# A minibinder against a KTSC domain-containing protein

A histidine projects from a helix of the target, a KTSC domain-containing protein from Gammaproteobacteria, offering both a ring to pack against and nitrogens for hydrogen bonds. The site extends from there over aromatic, aliphatic and acidic side chains to an exposed strand edge.

Target sequence: MTSLISFNITKTFPMIVSGNSYTISFAENVDEFVIFVSNDSNGKQSKYHFDRDTASDFKHYHDEDLHNQVLEVIRSDIQNGIV

Starting minibinder, 94 residues: DELPVRVRRDGLAVIYDVRLFRSGLLRFTLGDDTEPTLVQIPNFDFDDEKLSRGRPRSFNVVDANGTPYVIIARVRRRGSRLDVDLYAVYREDN

Folding the sequences together gives this model.
Amino acid sequence: MTSLISFNITKTFPMIVSGNSYTISFAENVDEFVIFVSNDSNGKQSKYHFDRDTASDFKHYHDEDLHNQVLEVIRSDIQNGIV
Amino acid sequence: DELPVRVRRDGLAVIYDVRLFRSGLLRFTLGDDTEPTLVQIPNFDFDDEKLSRGRPRSFNVVDANGTPYVIIARVRRRGSRLDVDLYAVYREDN
Repeated sequence: MTSLISFNITKTFPMIVSGNSYTISFAENVDEFVIFVSNDSNGKQSKYHFDRDTASDFKHYHDEDLHNQVLEVIRSDIQNGIV
Repeated sequence: DELPVRVRRDGLAVIYDVRLFRSGLLRFTLGDDTEPTLVQIPNFDFDDEKLSRGRPRSFNVVDANGTPYVIIARVRRRGSRLDVDLYAVYREDN
């Protein structure tokens, strides 16, 4: 699977989980959305990405933005030591 | 045992052969895997009236090639069967 090499950053904001600071960046290209999660203390980075079609279906069936659901997943993953 | 389900939606390009059991065990195949993946829906009760308003839940899973996914699932009761909505999110770590 060849990944696309460029994304446009659309939003950047902090997330504090259990006293630890993370930098969250939303990004996108024509095919997909990506959320970058960077741990401010050690520089570890995780990426969560999903297709635009997946996000569109989620909005259609649940009237919600998939980004918000994935942010809840990110918070939980940090709390559980996965990220 | 196995409950009658209608798999509705989407992300199914990587998720196949979805089955749900009365215990709340959700079984599916990821991508080209030859073995199914199983996750447990917590506090699952098929007879619970609140299933009609269920919120999406997430499960961290890994396919046979080691690719991590987050599977977001919503299970809702529609009469005698369940609608199962599934969405795949890829995770990559540094």

Every structure and every effect on binding described here is a computational prediction, with nothing measured. Each variant is compared with the baseline, the best design up to that point, and all mutations are in the binder.

## Facing the target's helices

Problem: D10R reverses a charge on the binder's first strand. How does it compare with the start?

Solution: The two are about level in silico. Asp10 only grazes target Asp57 and Tyr61, whereas Arg10 lies against both, forming a salt bridge to the aspartate and a hydrogen bond to the tyrosine. These additions bring no clear predicted benefit, so Asp10 stays.

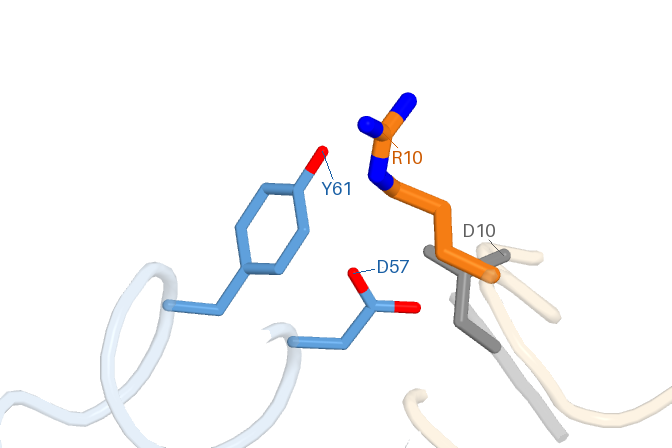
D10R, with the old side chain in gray, the new one in orange and target Asp57 and Tyr61 in blue. In every panel, a dashed line is a polar contact in that particular model; a bond that most other predictions lack is treated as absent in the text.

Problem: What follows when N60Y puts an aromatic ring on the fifth strand?

Solution: The variant underperforms badly in silico. Asn60 hydrogen-bonds to target Asp77, and with tyrosine no reliable bound structure emerges. The much longer side chain may be unable to reproduce that close polar contact.

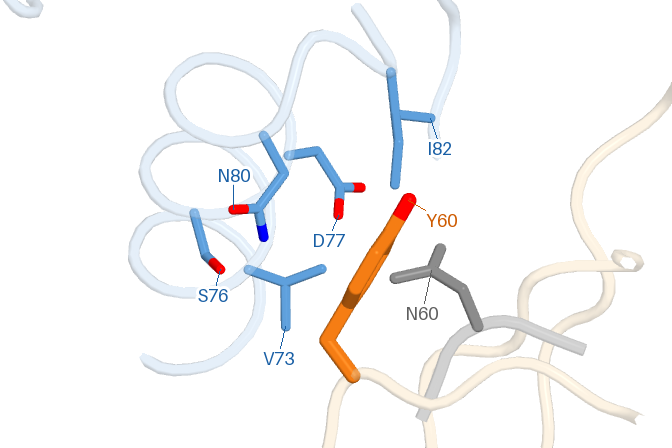
N60Y, overlaid on the baseline pose, near target Val73, Ser76 and Asp77.

Problem: I72H brings a polar ring to the sixth strand. What is the effect?

Solution: It underperforms by a wide margin. Ile72 rests against target Gln69, while the histidine variant cannot be placed with confidence. A branched hydrocarbon probably fits this helix surface better than a flat ring that needs hydrogen-bond partners.

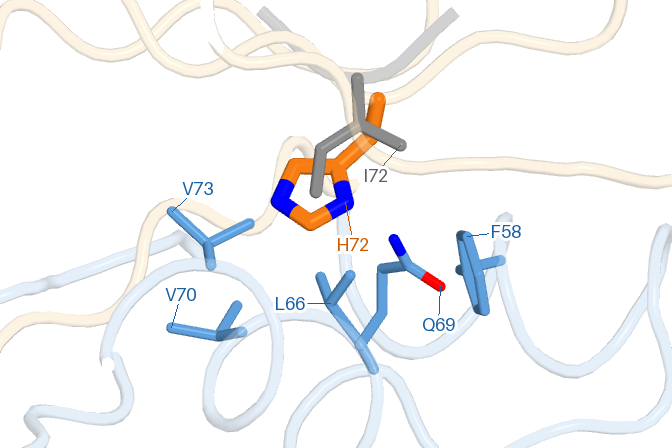
I72H, overlaid on the baseline pose, with target Phe58, Leu66 and Gln69.

## Around target Tyr48

Problem: How does R91E, a charge reversal on the seventh strand, fare?

Solution: In silico, it underperforms severely. Arg91 leans on target Tyr48, and glutamate leaves the binding arrangement uncertain. Arginine generally suits aromatic faces, and an acid might also be repelled by nearby target Asp77.

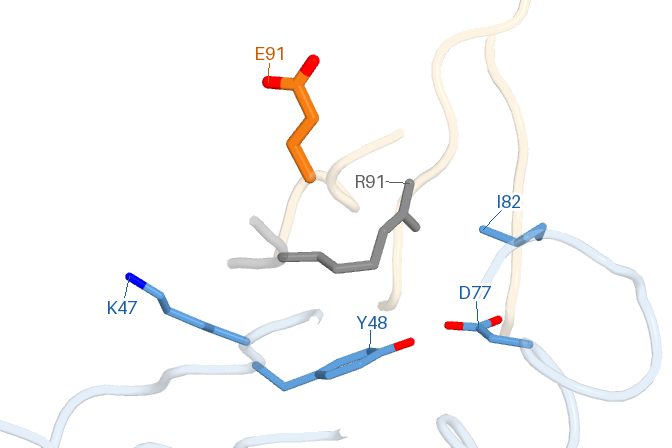
R91E, superimposed on the baseline pose, beside target Lys47, Tyr48 and Asp77.

Problem: On the same strand, what does V89R do?

Solution: This variant greatly underperforms. Val89 nestles against target Tyr48 and Phe50, but arginine yields no dependable complex. A long, charged side chain is likely hard to accommodate where a small nonpolar one meets these rings.

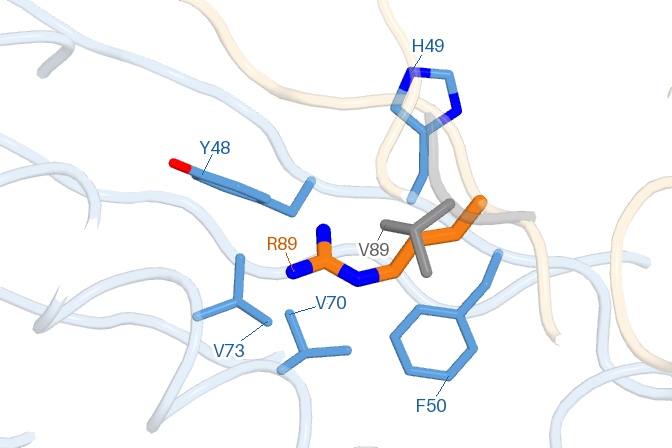
V89R, superimposed on the baseline pose, with target Tyr48, His49 and Phe50.

## The helix bearing target His62

Problem: R74H shortens a side chain on the sixth strand. What is the result?

Solution: It outperforms the baseline in silico and is carried forward. Arg74 both touches and hydrogen-bonds to target His62, while His74 keeps only the packing in this model. Elsewhere, binder Arg9 gains contact and a salt bridge with target Asp57. The compact ring may let the binder settle better against the helix.

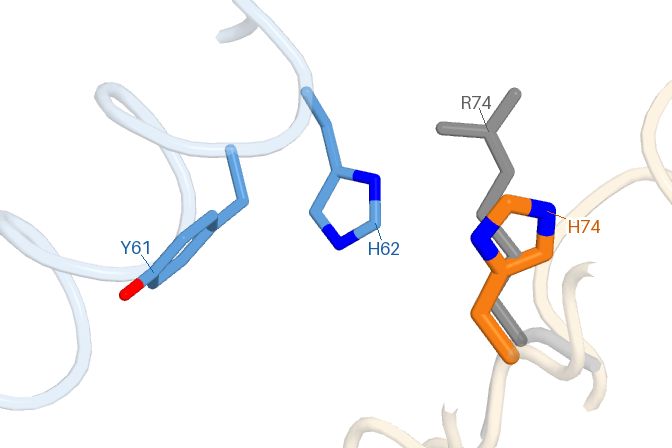
R74H beside target Tyr61 and His62.

Problem: With His74 in place, how does D10S on the first strand compare?

Solution: It roughly matches the baseline. Asp10 has no persistent partner here, and Ser10 hydrogen-bonds to target Asp57. That bond alone appears to add little, and the baseline is unchanged.

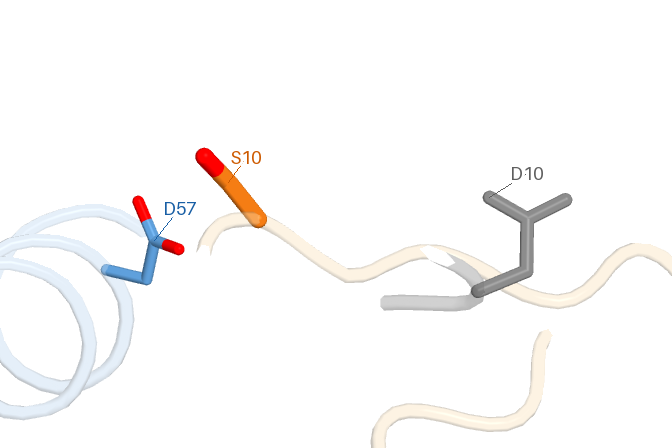
D10S near target Asp57, with the old binder overlaid on the new pose.

Problem: Y87I exchanges an aromatic side chain for an aliphatic one on the seventh strand. What happens?

Solution: The variant underperforms heavily. Tyr87 spans target Thr54, Asp57, Phe58 and His62 and hydrogen-bonds to that histidine. Isoleucine gives no trustworthy pose, plausibly because it lacks the reach, flat face and hydroxyl of tyrosine.

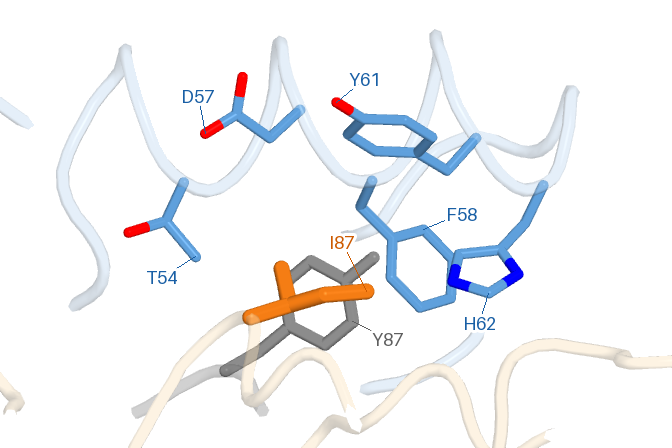
Y87I, overlaid on the baseline pose, among target Thr54, Asp57, Phe58 and His62.

Problem: What about Y87P at the same position?

Solution: It underperforms drastically in silico, with no convincing bound arrangement. Proline also removes the aromatic ring and hydroxyl that engage the target helix, and its constrained backbone may distort the binder's strand.

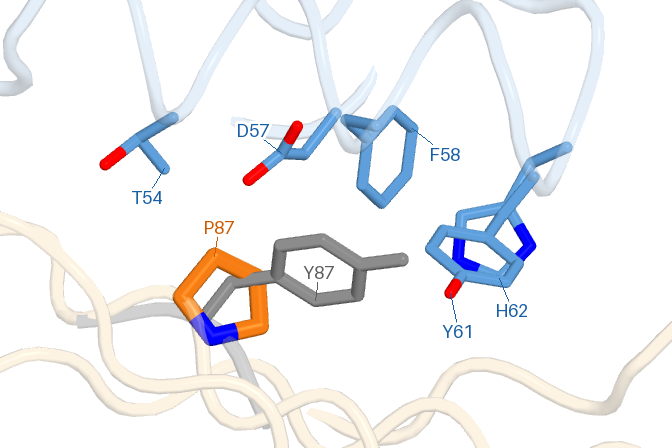
Y87P with target Thr54, Asp57, Phe58 and His62.

## Target Val73, Tyr48 and the periphery

Problem: V70L adds a single carbon on the sixth strand. How does the design respond?

Solution: It underperforms by a large margin. Binder Val70 meets target Val73, and with leucine the binder's placement becomes unreliable. The space may be tight, or valine's branching next to the backbone, which favors strands, may matter.

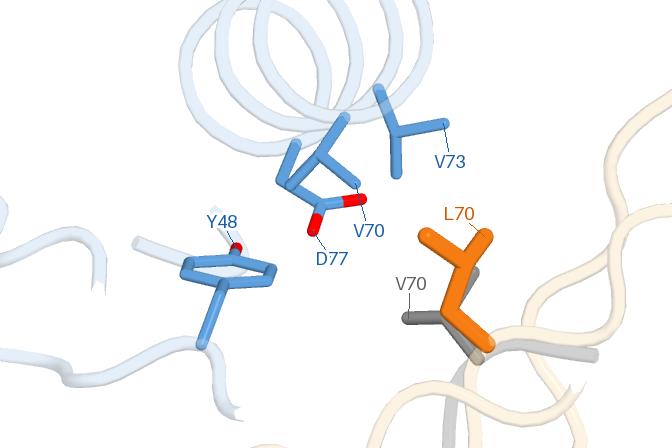
Binder mutation V70L near target Tyr48, Val70 and Val73.

Problem: R91M keeps a long side chain on the seventh strand but removes its charge. Where does it rank?

Solution: In silico, it greatly underperforms the baseline. Arg91 lies against target Tyr48, whereas the methionine variant has no well-defined position on the target. Taken with the glutamate result, this suggests that a flexible chain is insufficient and that arginine's positive, hydrogen-bonding tip matters.

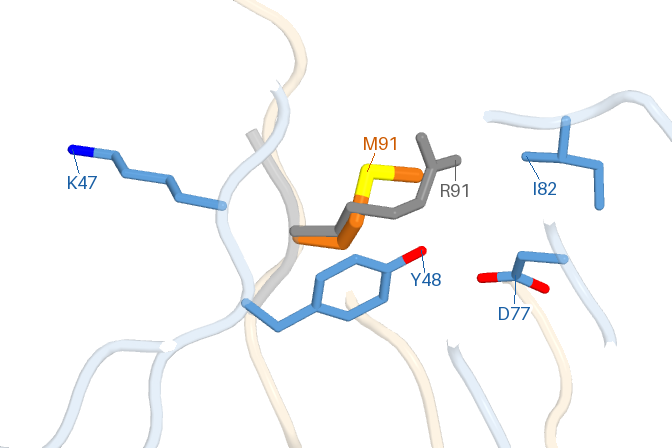
R91M beside target Lys47, Tyr48, Asp77 and Ile82.

Problem: What comes of S58Q, which lengthens a polar side chain on the fifth strand?

Solution: The variant strongly underperforms in silico. Ser58 just brushes target Val73, whereas Gln58 presses against it and the binder shifts position. The added bulk may win a local contact at the expense of the overall fit.

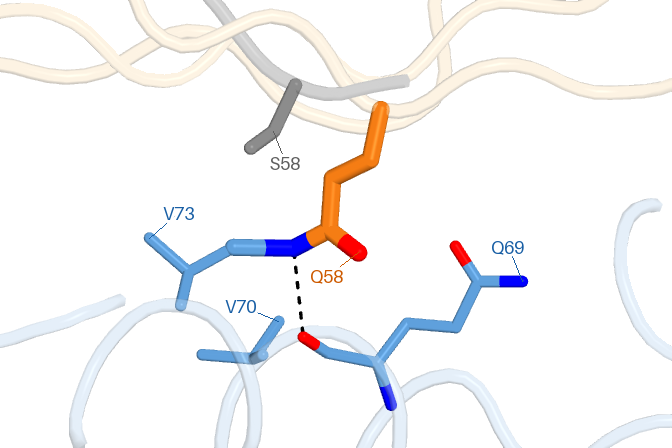
S58Q with target Gln69, Val70 and Val73.

Problem: L82Y places an aromatic residue early in the seventh strand. What is the outcome?

Solution: It underperforms sharply. Neither leucine nor tyrosine keeps a lasting contact with the target, so the mutated site offers no direct explanation. Elsewhere, binder Arg9 loses its packing and salt bridge with target Asp57, and binder Asp10 meets target Thr54 while approaching the like charge of Asp57. Binder Ile72 also trades target Gln69 for Val73. A change within the binder's fold may be spreading to the interface.

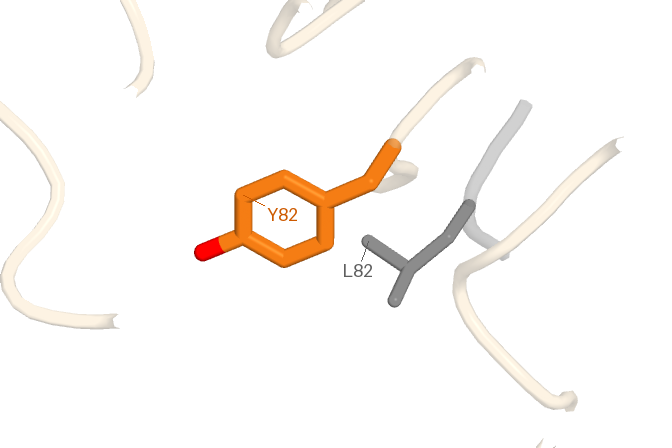
L82Y, with no target residue near enough to be shown.

## The target's strand edge

Problem: How does Y90R, on the seventh strand, affect the design?

Solution: The variant outperforms in silico and becomes the baseline. Both Tyr90 and Arg90 rest against target His49 and pair with it through a backbone hydrogen bond. With arginine, binder Glu92 also gains a hydrogen bond to His49. Residues two apart share a face of a strand, so Arg90 may help orient that glutamate.

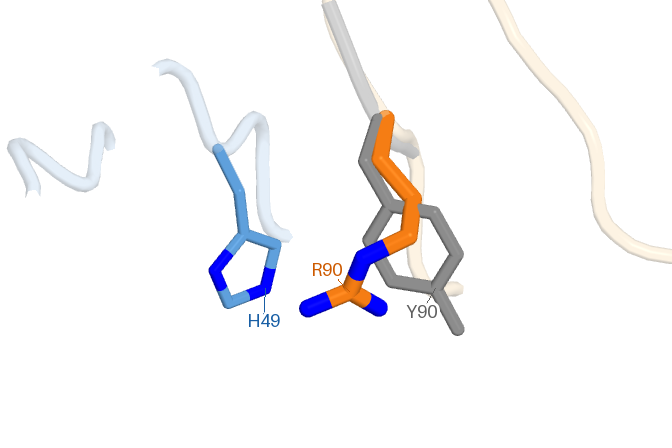
Y90R next to target His49.

Problem: What does E92P do, two residues further along?

Solution: It underperforms severely. Glu92 engages target Lys47 through packing, a salt bridge and a backbone hydrogen bond, and also hydrogen-bonds to target His49. Pro92 merely touches His49. Binder Asp93 and Asn94 lose their hydrogen bonds to target Ser46 and Gln45, although binder His74 gains one to target His62. Lacking both a backbone NH and a charge, proline probably unzips this end of the strand pairing.

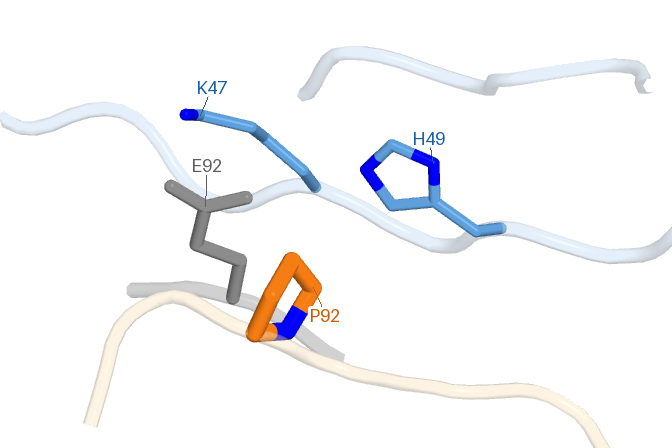
E92P opposite target Lys47 and His49.

Problem: R91H sets a histidine between binder Arg90 and Glu92. How does it fare?

Solution: This variant underperforms in silico. His91 keeps arginine's packing with target Tyr48 and adds a hydrogen bond to it, while binder Ile72 and Asp85 gain contacts with target Val73 and His62, respectively. These gains do not explain the result. Arginine's reach and positive charge may be what histidine, methionine and glutamate all fail to supply.

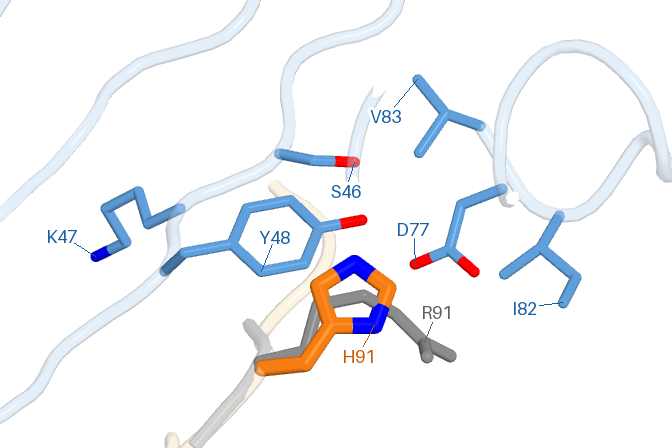
R91H among target Lys47, Tyr48, Asp77 and Ile82.

## The binder's first strand

Problem: How does D10S compare now that the baseline carries both His74 and Arg90?

Solution: Here it outperforms in silico and is kept. Asp10 has no stable target partner, whereas Ser10 sits against target Thr54 and hydrogen-bonds to Asp57. The backbone of binder Gly11 gains a hydrogen bond to Thr54, and binder Leu12 reaches target His49 and Phe50. A small, neutral residue may let this segment approach the acidic helix. The same mutation made no clear difference before Arg90 was present, so its value appears to depend on context.

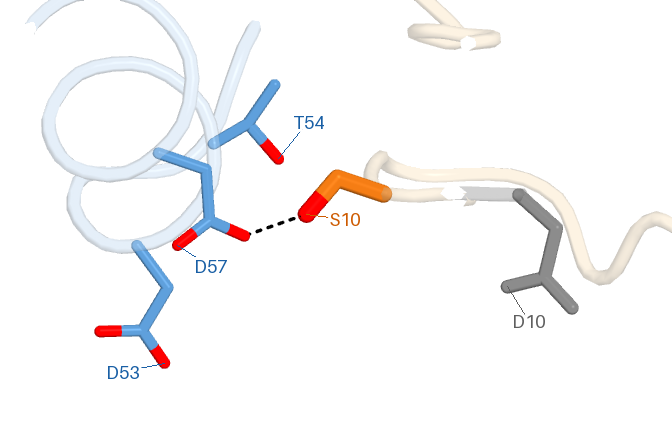
D10S near target Asp53, Thr54 and Asp57, with the old binder overlaid on the new pose.

Problem: What happens when S10R puts a positive charge at that position?

Solution: It underperforms the baseline. Arg10 touches target Asp57 but lacks serine's hydrogen bond to it and its contact with Thr54. Further away, binder Val70 parts from target Tyr48, and target His62 loses a hydrogen bond from binder His74 and packing from binder Asp85. Since arginine was also no better than aspartate, a small neutral side chain seems to count for more here than a complementary charge.

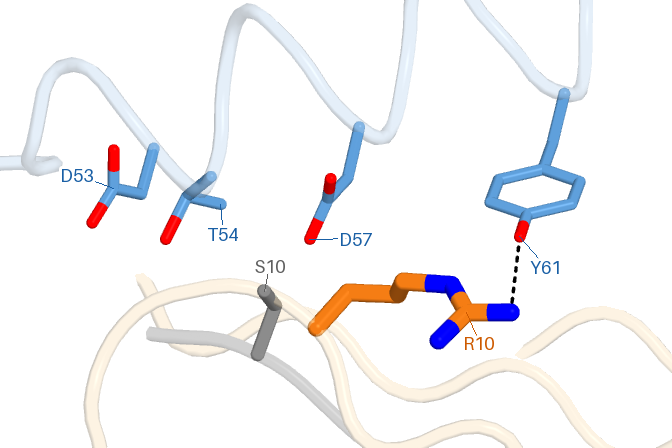
S10R with target Asp53, Thr54, Asp57 and Tyr61.

Problem: R8Y introduces an aromatic ring on the same strand. What is the effect?

Solution: In silico, the variant underperforms. Arg8 lies against target Tyr61, while Tyr8 finds no consistent partner. Binder Leu12 loses contact with target Asp51, and binder His74 and Arg91 lose hydrogen bonds to target His62 and Tyr48. Flexible arginine may reach a surface that the stiffer tyrosine cannot.

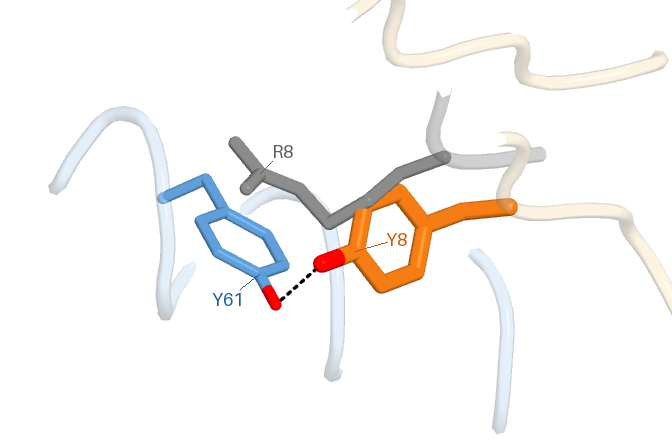
R8Y near target Tyr61.

## The whole interface

The best design combines R74H, Y90R and D10S, and it far outperforms the start in silico.

Final sequence: DELPVRVRRSGLAVIYDVRLFRSGLLRFTLGDDTEPTLVQIPNFDFDDEKLSRGRPRSFNVVDANGTPYVIIAHVRRRGSRLDVDLYAVRREDN

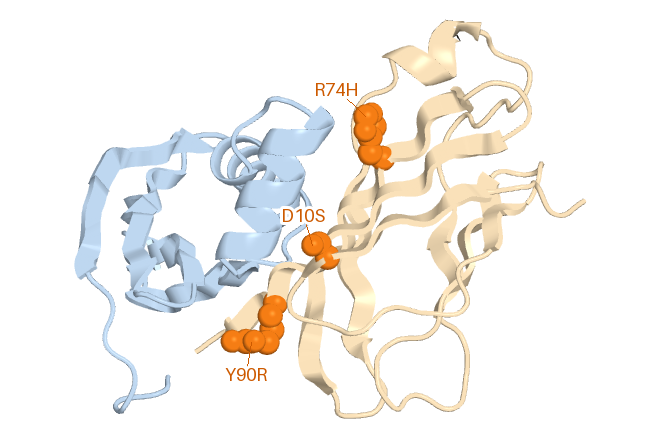
The final complex, with the target in pale blue, the binder in pale orange and the side chains that differ from the start as orange spheres.

The predictions favor a binder whose residues 90, 92 and 94 pair backbone to backbone with target His49, Lys47 and Gln45. Along this strand they prefer a small nonpolar Val89 and a long, positive Arg91 against target Tyr48, Arg90 beside target His49, and an acidic Glu92 opposite target Lys47.

On the target's helices, they favor the broad aromatic contact of binder Tyr87, a compact His74 at target His62, and Arg8 at target Tyr61. A small, neutral Ser10 suits target Thr54 and Asp57. Binder Val70 and Ile72 supply branched hydrocarbon against target Val73 and Gln69.

The changes the predictions disfavor are extra bulk at binder positions 58, 60, 70 and 82, a polar ring at 72, a long charged side chain at 89, proline in the pairing strand, and the loss of Arg8, Tyr87 or Arg91.